The target was an archaeal PemK family protein: MAYAQGSVVIAPATFKRGQRPYLVVSNADRPFFGDRYTVAVITSTERDDAVPIAERSLTEGELKTYPSYVSPWSLHVFPEQDIVKRVAQVDTGTMRTVADRIQAFTRVL

The starting binder was an antibody Fv, with its heavy chain (HC) and light chain (LC) each numbered sequentially: VH: QVQLVQSGAEVKKPGASVKVSCKAFGYTFTEYVLHWVRQAPGQGLEWVGWINPKDGKTNYAQKFQGRVTMTRDTSISTAYMELSRLRSDDTAVYYCAREQLYNGSLGIWGQGTMVTVSS VL: DIQMTQSPSSVSASVGDRVTIACRASESIENDLNWYQQRPGKAPQLLIYAARRLASGVPSRFSGSGSGTDFTLTINSLQPEDFATYYCQQDGGDLLTFGGGTKLEIK

Predicted starting complex, target first:
Amino acid sequence: MAYAQGSVVIAPATFKRGQRPYLVVSNADRPFFGDRYTVAVITSTERDDAVPIAERSLTEGELKTYPSYVSPWSLHVFPEQDIVKRVAQVDTGTMRTVADRIQAFTRVL
Amino acid sequence: QVQLVQSGAEVKKPGASVKVSCKAFGYTFTEYVLHWVRQAPGQGLEWVGWINPKDGKTNYAQKFQGRVTMTRDTSISTAYMELSRLRSDDTAVYYCAREQLYNGSLGIWGQGTMVTVSS
Amino acid sequence: DIQMTQSPSSVSASVGDRVTIACRASESIENDLNWYQQRPGKAPQLLIYAARRLASGVPSRFSGSGSGTDFTLTINSLQPEDFATYYCQQDGGDLLTFGGGTKLEIK
């Protein structure tokens, strides 16, 4: 039961009670793949450098709100046990944009 | 087909407890939060709380804190709501409902269980 | 707790009419607003979620609008099966709350 890169999963909210969608950005090469996942926050708020998710950005499933926005600067780690379920899959093009933004914010300057 | 089937009607005296069951069919029980909602005769809908079947975590409306307990048995895909220290104003139809996708949009409803509390 | 105020409490209307029902939240809930229809003796049914998205199988004469605190359900060209009670409900906070309901009656 492993969540592939590009999965949108439901897990606990970090700064408020409840649950929310997160984008799995880690791939199968991540240490502890299947047990732990690196994810990016998804919000309904447009911000500079956020990556939009429209209906057409999903190859499978759905979100409640479109557009939604991935925050490539807001990364978390969840153990598999904290993930409730997968609700969607993001297309490869959107995933490349997210990965490029994560890389842009983490490269050595 | 996705379906929630609840236990039958109950008649109770004040001070007793009642336990209503909700059996899930047609989906992976642990993947969706279940909610309980009640409706007194001629009245509106009132949210009681939710349970996450995956880990058993619960969240209750303040009005029911200390009197309600929600549990589940994942081996038989069944959720339970127990309400204690019953009083006449607990007379209502109690519904279980499943989130359509996530976060409280209740897309699948059980048929309801009438609980009558009378002396 | 986020309070939901629904108005009117009842509406009389004829088949073919356009009906609007209002729902107001005590604080912003963004788009986290659902609408339900309940026919007499039946469980509620989800009509609209995320303020404006139609649930599966719901006729297009139903629409939802609004965001933040003020929301509207609109029924265009009312049909006989639409005479029911309608509830709004927020899922933007940790706790869910319902509006008081609007009973739609045949004139």
């Amino acid at each position: 039961m492993a969540y592939a890169q590009g999965s949108v999963v439901i897990a606990p909210a970090t700064f408020k009670r409840g649950q929310r969608p997160y984008l799995v950005v880690s791939n199968a090469d991540r240490p502890f793949f299947g047990d732990r996942y690196t994810v990016a926050v998804i919000t309904s708020t447009e911000r500079d450098d956020a990556v939009p998710i429209a209906e057409r950005s999903l190859t499978e499933g759905e979100l409640k709100t479109y557009p939604s926005y991935v925050s490539p600067w807001s990364l978390h780690v969840f153990p598999e046990q904290d993930i409730v379920k997968r609700v969607a899959q993001v297309d490869t093009g959107t995933m490349r944009t997210v990965a490029d933004r994560i890389q842009a914010f983490t490269r050595v300057l | 087909q996705v379906q929630l089937v609840q236990s039958g009607a109950e008649v109770k005296k004040p001070g007793a407890s009642v336990k209503v069951s909700c059996k899930a069919f047609g989906y992976t029980f642990t993947e969706y939060v279940l909610h309980w909602v009640r409706q007194a005769p001629g009245q509106g809908l009132e949210w009681v709380g939710w349970i996450n079947p995956k880990d058993g975590k619960t969240n209750y409306a303040q009005k029911f804190q200390g009197r309600v307990t929600m549990t589940r048995d994942t081996s038989i895909s069944t959720a339970y709501m127990e309400l204690s220290r019953l009083r006449s104003d607990d007379t209502a139809v109690y519904y279980c409902a499943r989130e359509q996708l996530y976060n409280g949009s209740l897309g699948i409803w059980g048929q309801g269980t009438m609980v009558t509390v009378s002396s | 707790d986020i309070q939901m105020t629904q108005s009117p409490s009842s509406v009389s209307a004829s088949v073919g009419d356009r009906v609007t029902i209002a729902c107001r939240a005590s604080e912003s809930i963004e788009n986290d607003l659902n609408w339900y229809q309940q026919r007499p003796g039946k469980a509620p049914q989800l009509l609209i979620y995320a303020a404006r998205r139609l649930a599966s199988g719901v006729p297009s004469r139903f629409s939802g609008s609004g965001s933040g605190t003020d929301f509207t359900l609109t029924i265009n060209s009312l049909q006989p099966e639409d005479f029911a009670t309608y509830y709004c409900q927020q899922d933007g906070g940790d706790l869910l709350t319902f509006g008081g309901g609007t009973k739609l009656e045949i004139k």

All structures and effects on binding described here were computed, so they are plausible estimates rather than measurements.

The first mutant, HC Asn103Met, had weaker predicted binding than the start. In the third HC loop, the asparagine had hydrogen-bonded to the backbone of target Gln19. Methionine lacks that polar amide and may have suited the site less well, though the mutant could not be placed reliably on the target.

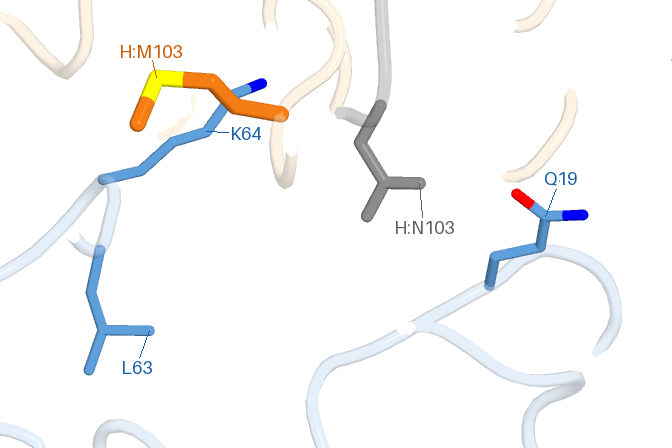
HC Asn103Met is overlaid on the earlier pose near target Gln19, Leu63 and Lys64, with the old side chain gray, the new one orange and target residues blue. Only one of the repeated predictions is pictured each time, with dashes for its possible hydrogen bonds; a bond that most other predictions lack is treated as absent in the text.

Pairing HC Tyr102Phe with HC Ser105Arg was expected to reduce affinity sharply. The tyrosine had rested against target Ile10, Pro21 and Lys64, and both original residues had hydrogen-bonded with that lysine. No dependable pose emerged. Removing the tyrosine hydroxyl and bringing a positive charge near the lysine were both plausible causes.

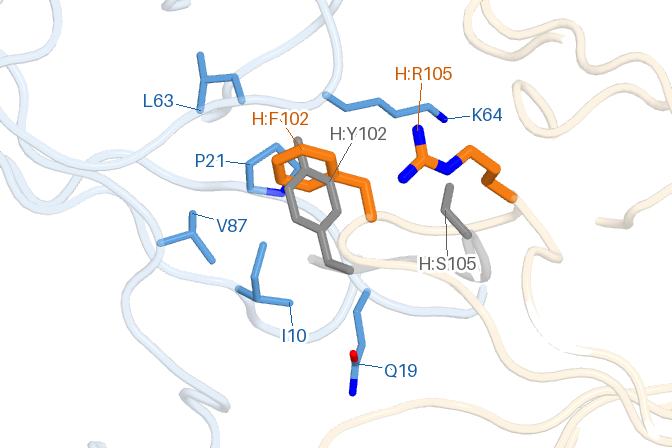
HC Tyr102Phe and Ser105Arg are shown with target Ile10, Pro21, Leu63 and Lys64.

With HC Glu31Gly and LC Asp94His, predicted binding was much weaker. The glutamate had lain against target Lys85 and the aspartate against target Arg17, so each swap removed an acid beside a basic residue. The new contacts were too uncertain to show which change mattered.

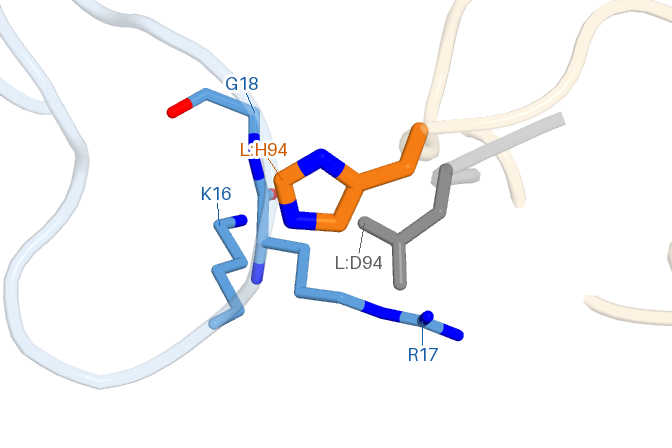
LC Asp94His is overlaid on the earlier pose beside target Lys16, Arg17 and Gly18.

HC Lys54Pro was expected to hurt binding. This lysine in the second HC loop had touched target Ile83 and hydrogen-bonded to its backbone. Proline cannot donate such a bond and also restricts loop shape. Either could have contributed, but the modelled complex was unreliable.

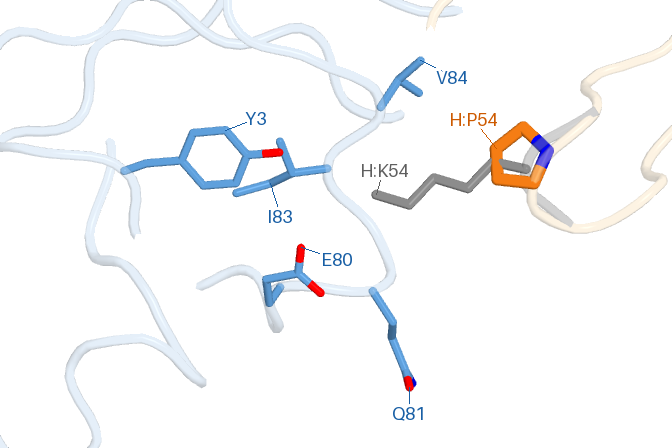
HC Lys54Pro is overlaid on the earlier pose near target Tyr3, Gln81, Ile83 and Val84.

HC Ser105Asp together with LC Asp94His gave stronger predicted binding. Where the serine had offered target Lys64 a hydrogen bond, the aspartate packed against it and formed a salt bridge, joining the one from LC Asp91. The histidine only grazed target Arg17 and Gly18. The added charge pair was the likelier source of the gain, although the swaps were not tested separately. Both were carried forward.

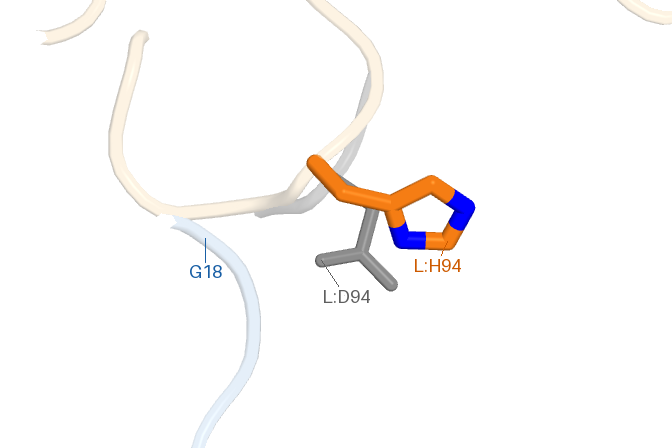
LC Asp94His is shown near target Gly18, with the old binder overlaid on the new pose.

On this new background, HC Asn103Leu was expected to reduce affinity. The asparagine had only skimmed the target here, whereas leucine packed against target Ile10, Gln19 and Val84, and HC Glu99 gained a salt bridge to target Lys85. However, HC Tyr102 lost its hydrogen bonds with target Lys64, and HC Asp105 lost its packing there. The hydrophobic contact apparently came at the expense of more useful interactions.

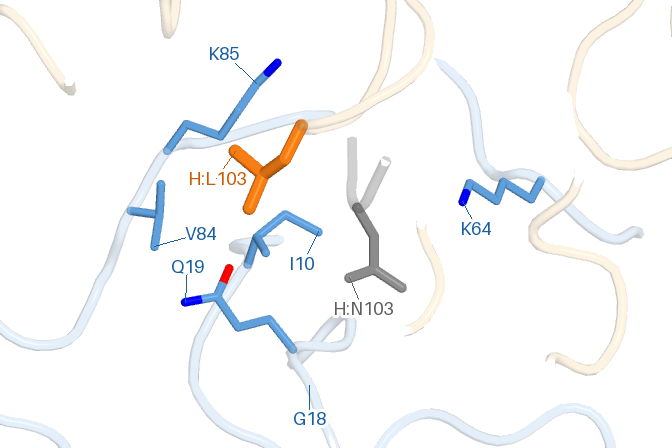
HC Asn103Leu is shown among target Ile10, Gln19, Lys64 and Val84.

A mutant combining HC Leu101Trp, LC His94Asp and LC Leu95Pro was expected to enhance affinity. Tryptophan kept the leucine's contacts with target Glu62, Lys64 and Lys85 and also reached Leu63. Neither new LC residue touched the target consistently. HC Glu31 gained a backbone hydrogen bond to target Lys85, while several bonds disappeared, including the salt bridge from LC Arg53 to target Glu62. These mixed changes did not clearly explain the gain, but the triple mutant became the best design so far.

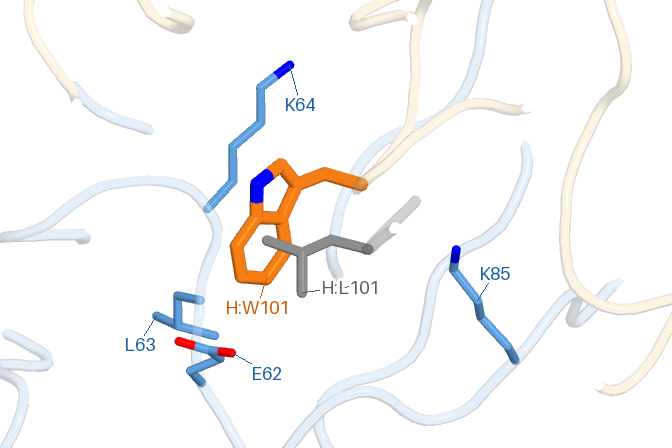
HC Leu101Trp is shown with target Glu62, Leu63, Lys64 and Lys85.

The reversion HC Trp101Leu, made alongside LC Arg53Asn, strengthened predicted binding. Leucine gave up the contact with target Leu63. In the second LC loop, arginine had bonded to the backbone of target Tyr66, and the shorter asparagine bonded to that of Lys64 instead. The binder shifted, losing some contacts but gaining hydrogen bonds from HC Lys54 to target Tyr3 and from HC Lys57 to the backbone of target Gln81. Tryptophan was evidently dispensable in this setting, and both swaps were kept.

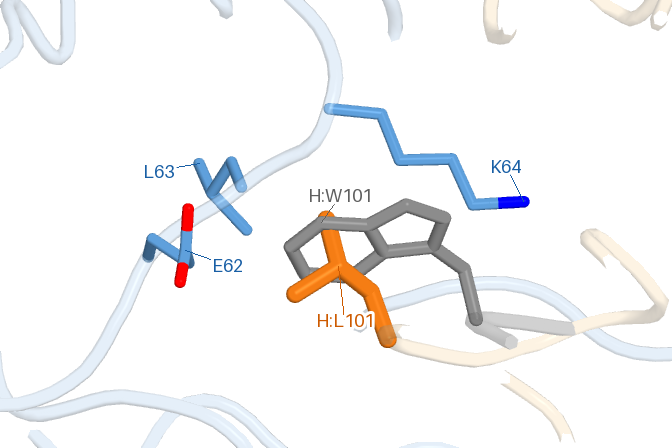
HC Trp101Leu is shown beside target Glu62, Leu63 and Lys64.

Three LC swaps, Ala50Lys, Asn53Glu and Gly92Tyr, left predicted binding about the same. The new lysine extended the alanine's contact with target Lys64 to Thr65, and the glutamate bonded to Thr65 in place of the Lys64 backbone. Tyrosine, like the glycine before it, hardly reached the target. The exchanges seemed to offer no net benefit, and none was retained.

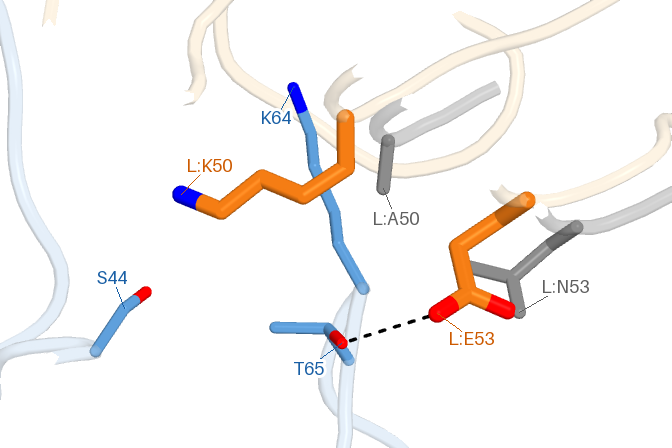
LC Ala50Lys and Asn53Glu are shown with target Ser44, Lys64 and Thr65.

HC Tyr102Ile with the framework swap LC Tyr49Gln was expected to hurt considerably. HC Tyr102 had spanned target Ile10, Leu63, Lys64 and Val87. Isoleucine packed against only Ile10 and Gln19 and could not make the side-chain hydrogen bond to the Lys64 backbone. The binder also moved, losing its bonds to target Tyr3 and Gln81. LC position 49 merely brushed target Lys64 before and after, which pointed to the HC swap as the more probable cause.

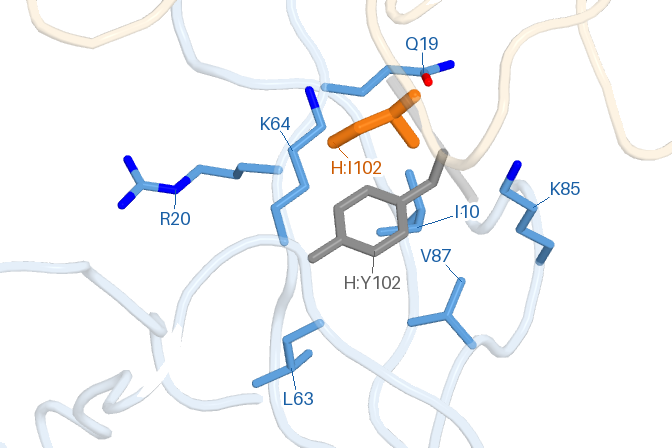
HC Tyr102Ile is shown among target Ile10, Gln19, Leu63, Lys64 and Val87.

For HC Tyr32Ile plus LC Glu30Phe, predicted binding was far weaker. These residues, in the first loop of each chain, had made only glancing contacts, the tyrosine with target Lys85 and the glutamate with target Ser44 and Thr45. Such light contacts did not account for the loss, and the mutant gave no trustworthy structure to examine.

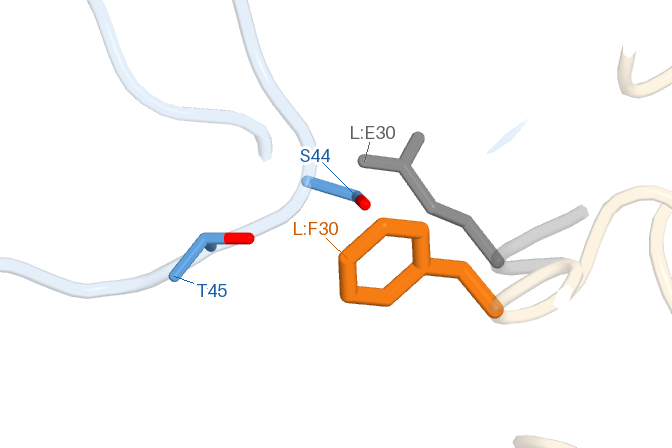
LC Glu30Phe is shown near target Ser44 and Thr45.

The HC swaps Val33Phe, Asn103Asp and Asp105Ala were together expected to reduce affinity greatly. Phenylalanine pressed on target Gln19 and Val84, where valine had scarcely reached Val84. Alanine abolished the salt bridge from position 105 to target Lys64, while the new Asp103 formed one and abandoned target Gln19. HC Tyr102 also lost its backbone hydrogen bond to that lysine. The placement of the acid may therefore have mattered as much as its charge, though the bulkier residue at 33 could have shared the blame.

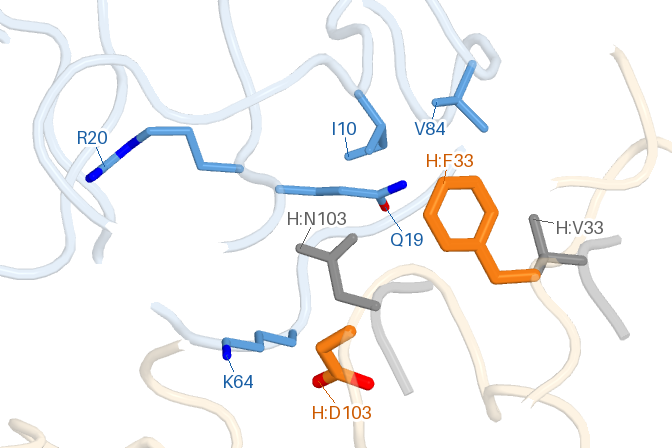
HC Asn103Asp and Val33Phe are shown with target Gln19, Lys64 and Val84.

Combining HC Asp55Asn, HC Asn103Thr and LC Gly92Tyr made little difference to predicted binding. Threonine, another small polar residue, preserved the contacts with target Gln19. HC Asn55 gained a bond to the backbone of target Gln81, and LC Tyr92 engaged target Lys16. Hydrogen bonds from HC Glu31, Lys54 and Lys57 were lost, perhaps cancelling those gains. The best design so far stayed unchanged.

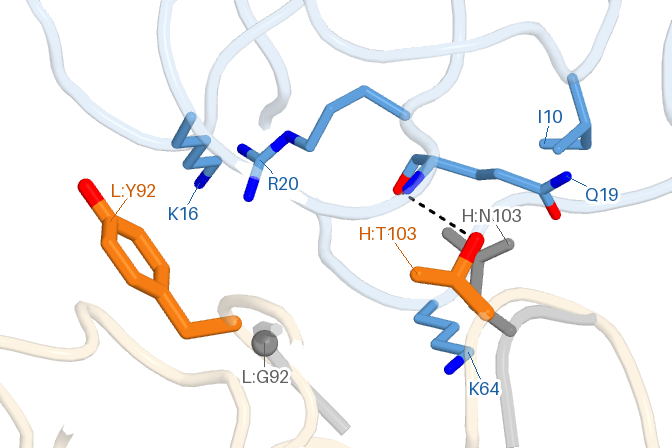
HC Asn103Thr and LC Gly92Tyr are shown with target Lys16, Gln19 and Lys64.

On its own, HC Tyr102Trp weakened predicted binding. The larger ring kept all of the tyrosine's packing partners and added target Pro21, but lost the side-chain hydrogen bond to the backbone of target Lys64. Backbone bonds from HC Glu31 and LC Asp94 also disappeared. This suggested that tyrosine's particular shape and hydroxyl were worth more than extra aromatic surface.

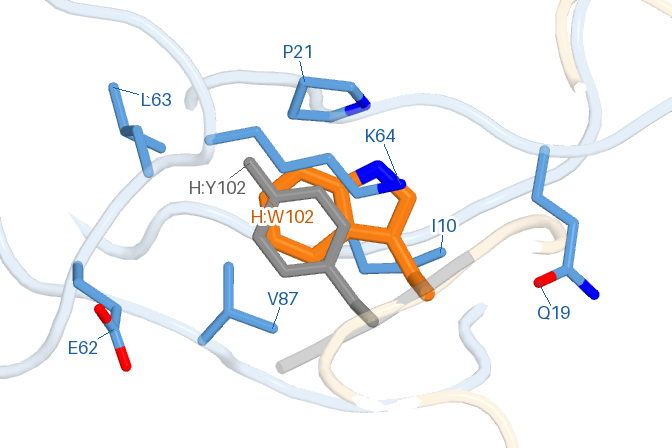
HC Tyr102Trp is shown among target Ile10, Pro21, Leu63, Lys64 and Val87.

The single swap HC Asn103Lys was expected to help binding. Lysine still lay against target Gln19 but lacked the asparagine's hydrogen bond to its backbone, so the contacts did not explain the gain. One possibility was that its long chain could pack while its charged tip stayed in water, an arrangement unavailable to methionine or leucine. This mutant became the best design so far.

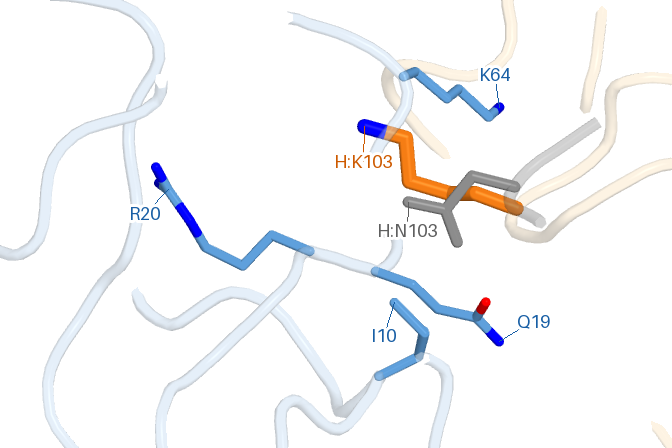
HC Asn103Lys is shown with target Ile10, Gln19, Arg20 and Lys64.

When HC Asp105Ser was joined by LC Gly92Tyr and LC Gly93Asp, predicted binding became much weaker. The glycines had been marginal contacts, whereas LC Tyr92 made a backbone hydrogen bond with target Gln19 and LC Asp93 a salt bridge with target Arg17. Serine, however, lost the aspartate's hold on target Lys64, and HC Leu101 no longer packed there either. The result fitted an important role for HC Asp105, although replacing two flexible glycines might also have strained the LC loop.

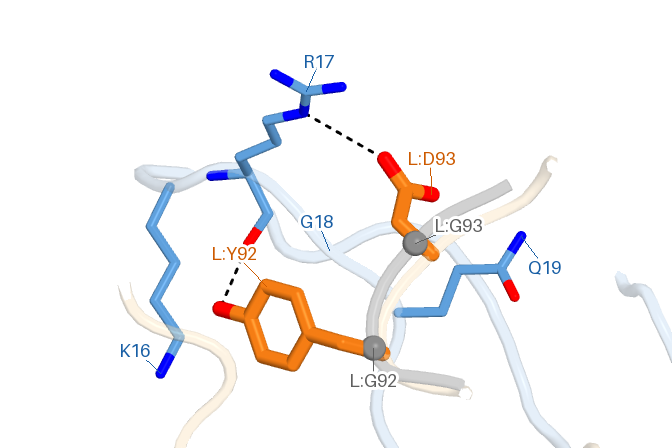
LC Gly92Tyr and Gly93Asp are shown along target Lys16 to Gln19, with the old binder overlaid on the new pose.

LC Tyr49Phe and LC Asp94Asn together were expected to hurt badly. In the best design so far, the tyrosine lay against target Lys64 and the aspartate against target Gly18. Both swaps roughly preserved shape, so the missing hydroxyl or negative charge may have been responsible, but the pose was too uncertain to tell.

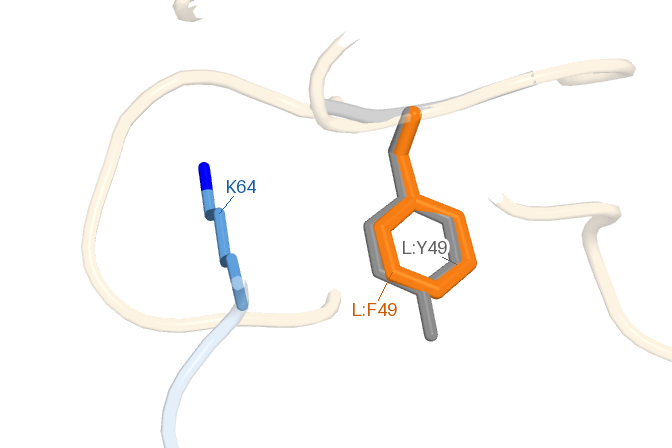
LC Tyr49Phe is overlaid on the earlier pose beside target Lys64.

The mutant carrying HC Tyr102Phe, LC Asp91Ile and LC Asp94Asn had far weaker predicted binding. It lacked the hydroxyl that had bonded to the backbone of target Lys64, one of the acids paired with that lysine, and the acid beside target Gly18. Poorer recognition of the lysine was a reasonable inference, but no reliable complex was obtained and no one swap could be singled out.

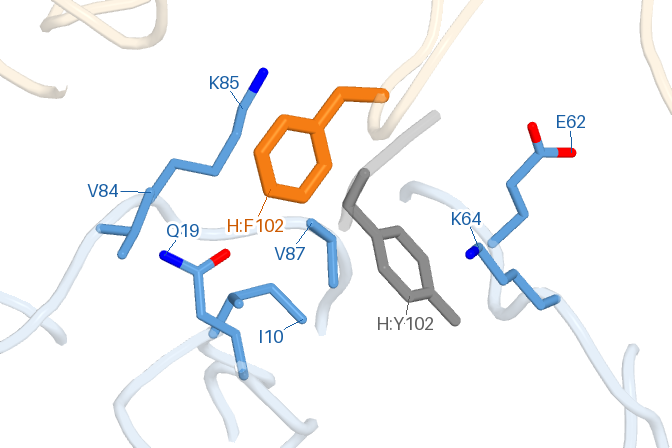
HC Tyr102Phe is shown with target Ile10, Gln19, Lys64 and Val87.

The best design overall was the one produced by HC Asn103Lys, and its predicted binding was much stronger than that of the start. It also carried HC Ser105Asp, LC Arg53Asn and LC Leu95Pro, and its interface was modelled with confidence.

Its sequence was: VH: QVQLVQSGAEVKKPGASVKVSCKAFGYTFTEYVLHWVRQAPGQGLEWVGWINPKDGKTNYAQKFQGRVTMTRDTSISTAYMELSRLRSDDTAVYYCAREQLYKGDLGIWGQGTMVTVSS VL: DIQMTQSPSSVSASVGDRVTIACRASESIENDLNWYQQRPGKAPQLLIYAARNLASGVPSRFSGSGSGTDFTLTINSLQPEDFATYYCQQDGGDPLTFGGGTKLEIK

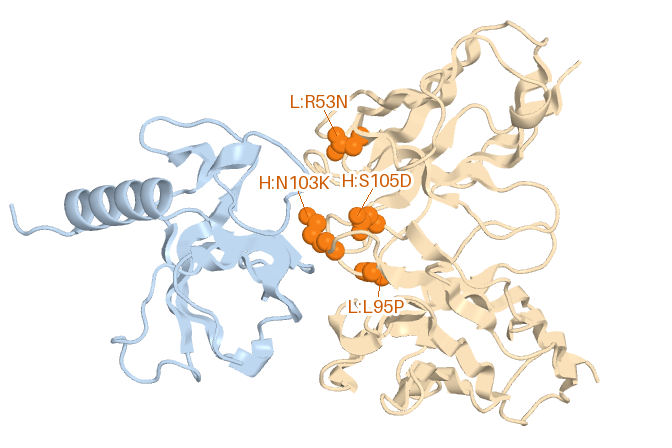
The final complex is shown with the target pale blue, the binder pale orange and the side chains that differ from the start as orange spheres.

Above all, the predictions favored a binder that surrounded target Lys64. Acids at HC 105 and LC 91 paired with its charge, HC Leu101, LC Tyr49 and LC Ala50 packed around it, and LC Asn53 bonded to its backbone. Tyrosine was preferred at HC 102, where it bonded to the same backbone while covering target Ile10, Leu63 and Val87. At HC 103, beside target Gln19, lysine did best and small neutral polar residues appeared acceptable. Hydrogen bonds from HC Asn52, Lys54, Lys57 and the backbone of Glu31 held a second patch, formed by target Tyr3, Gln81, Val84 and Lys85.

The predictions disfavored hydrophobic residues at HC 103, proline at HC 54 and tryptophan at HC 102. Combined swaps also argued, less directly, against other replacements for HC Tyr102, against removing the acids around target Lys64, and against assuming that lightly contacting residues were free to change. Added contacts elsewhere generally did not improve predicted binding when the charge pairs or packing around that lysine were disturbed.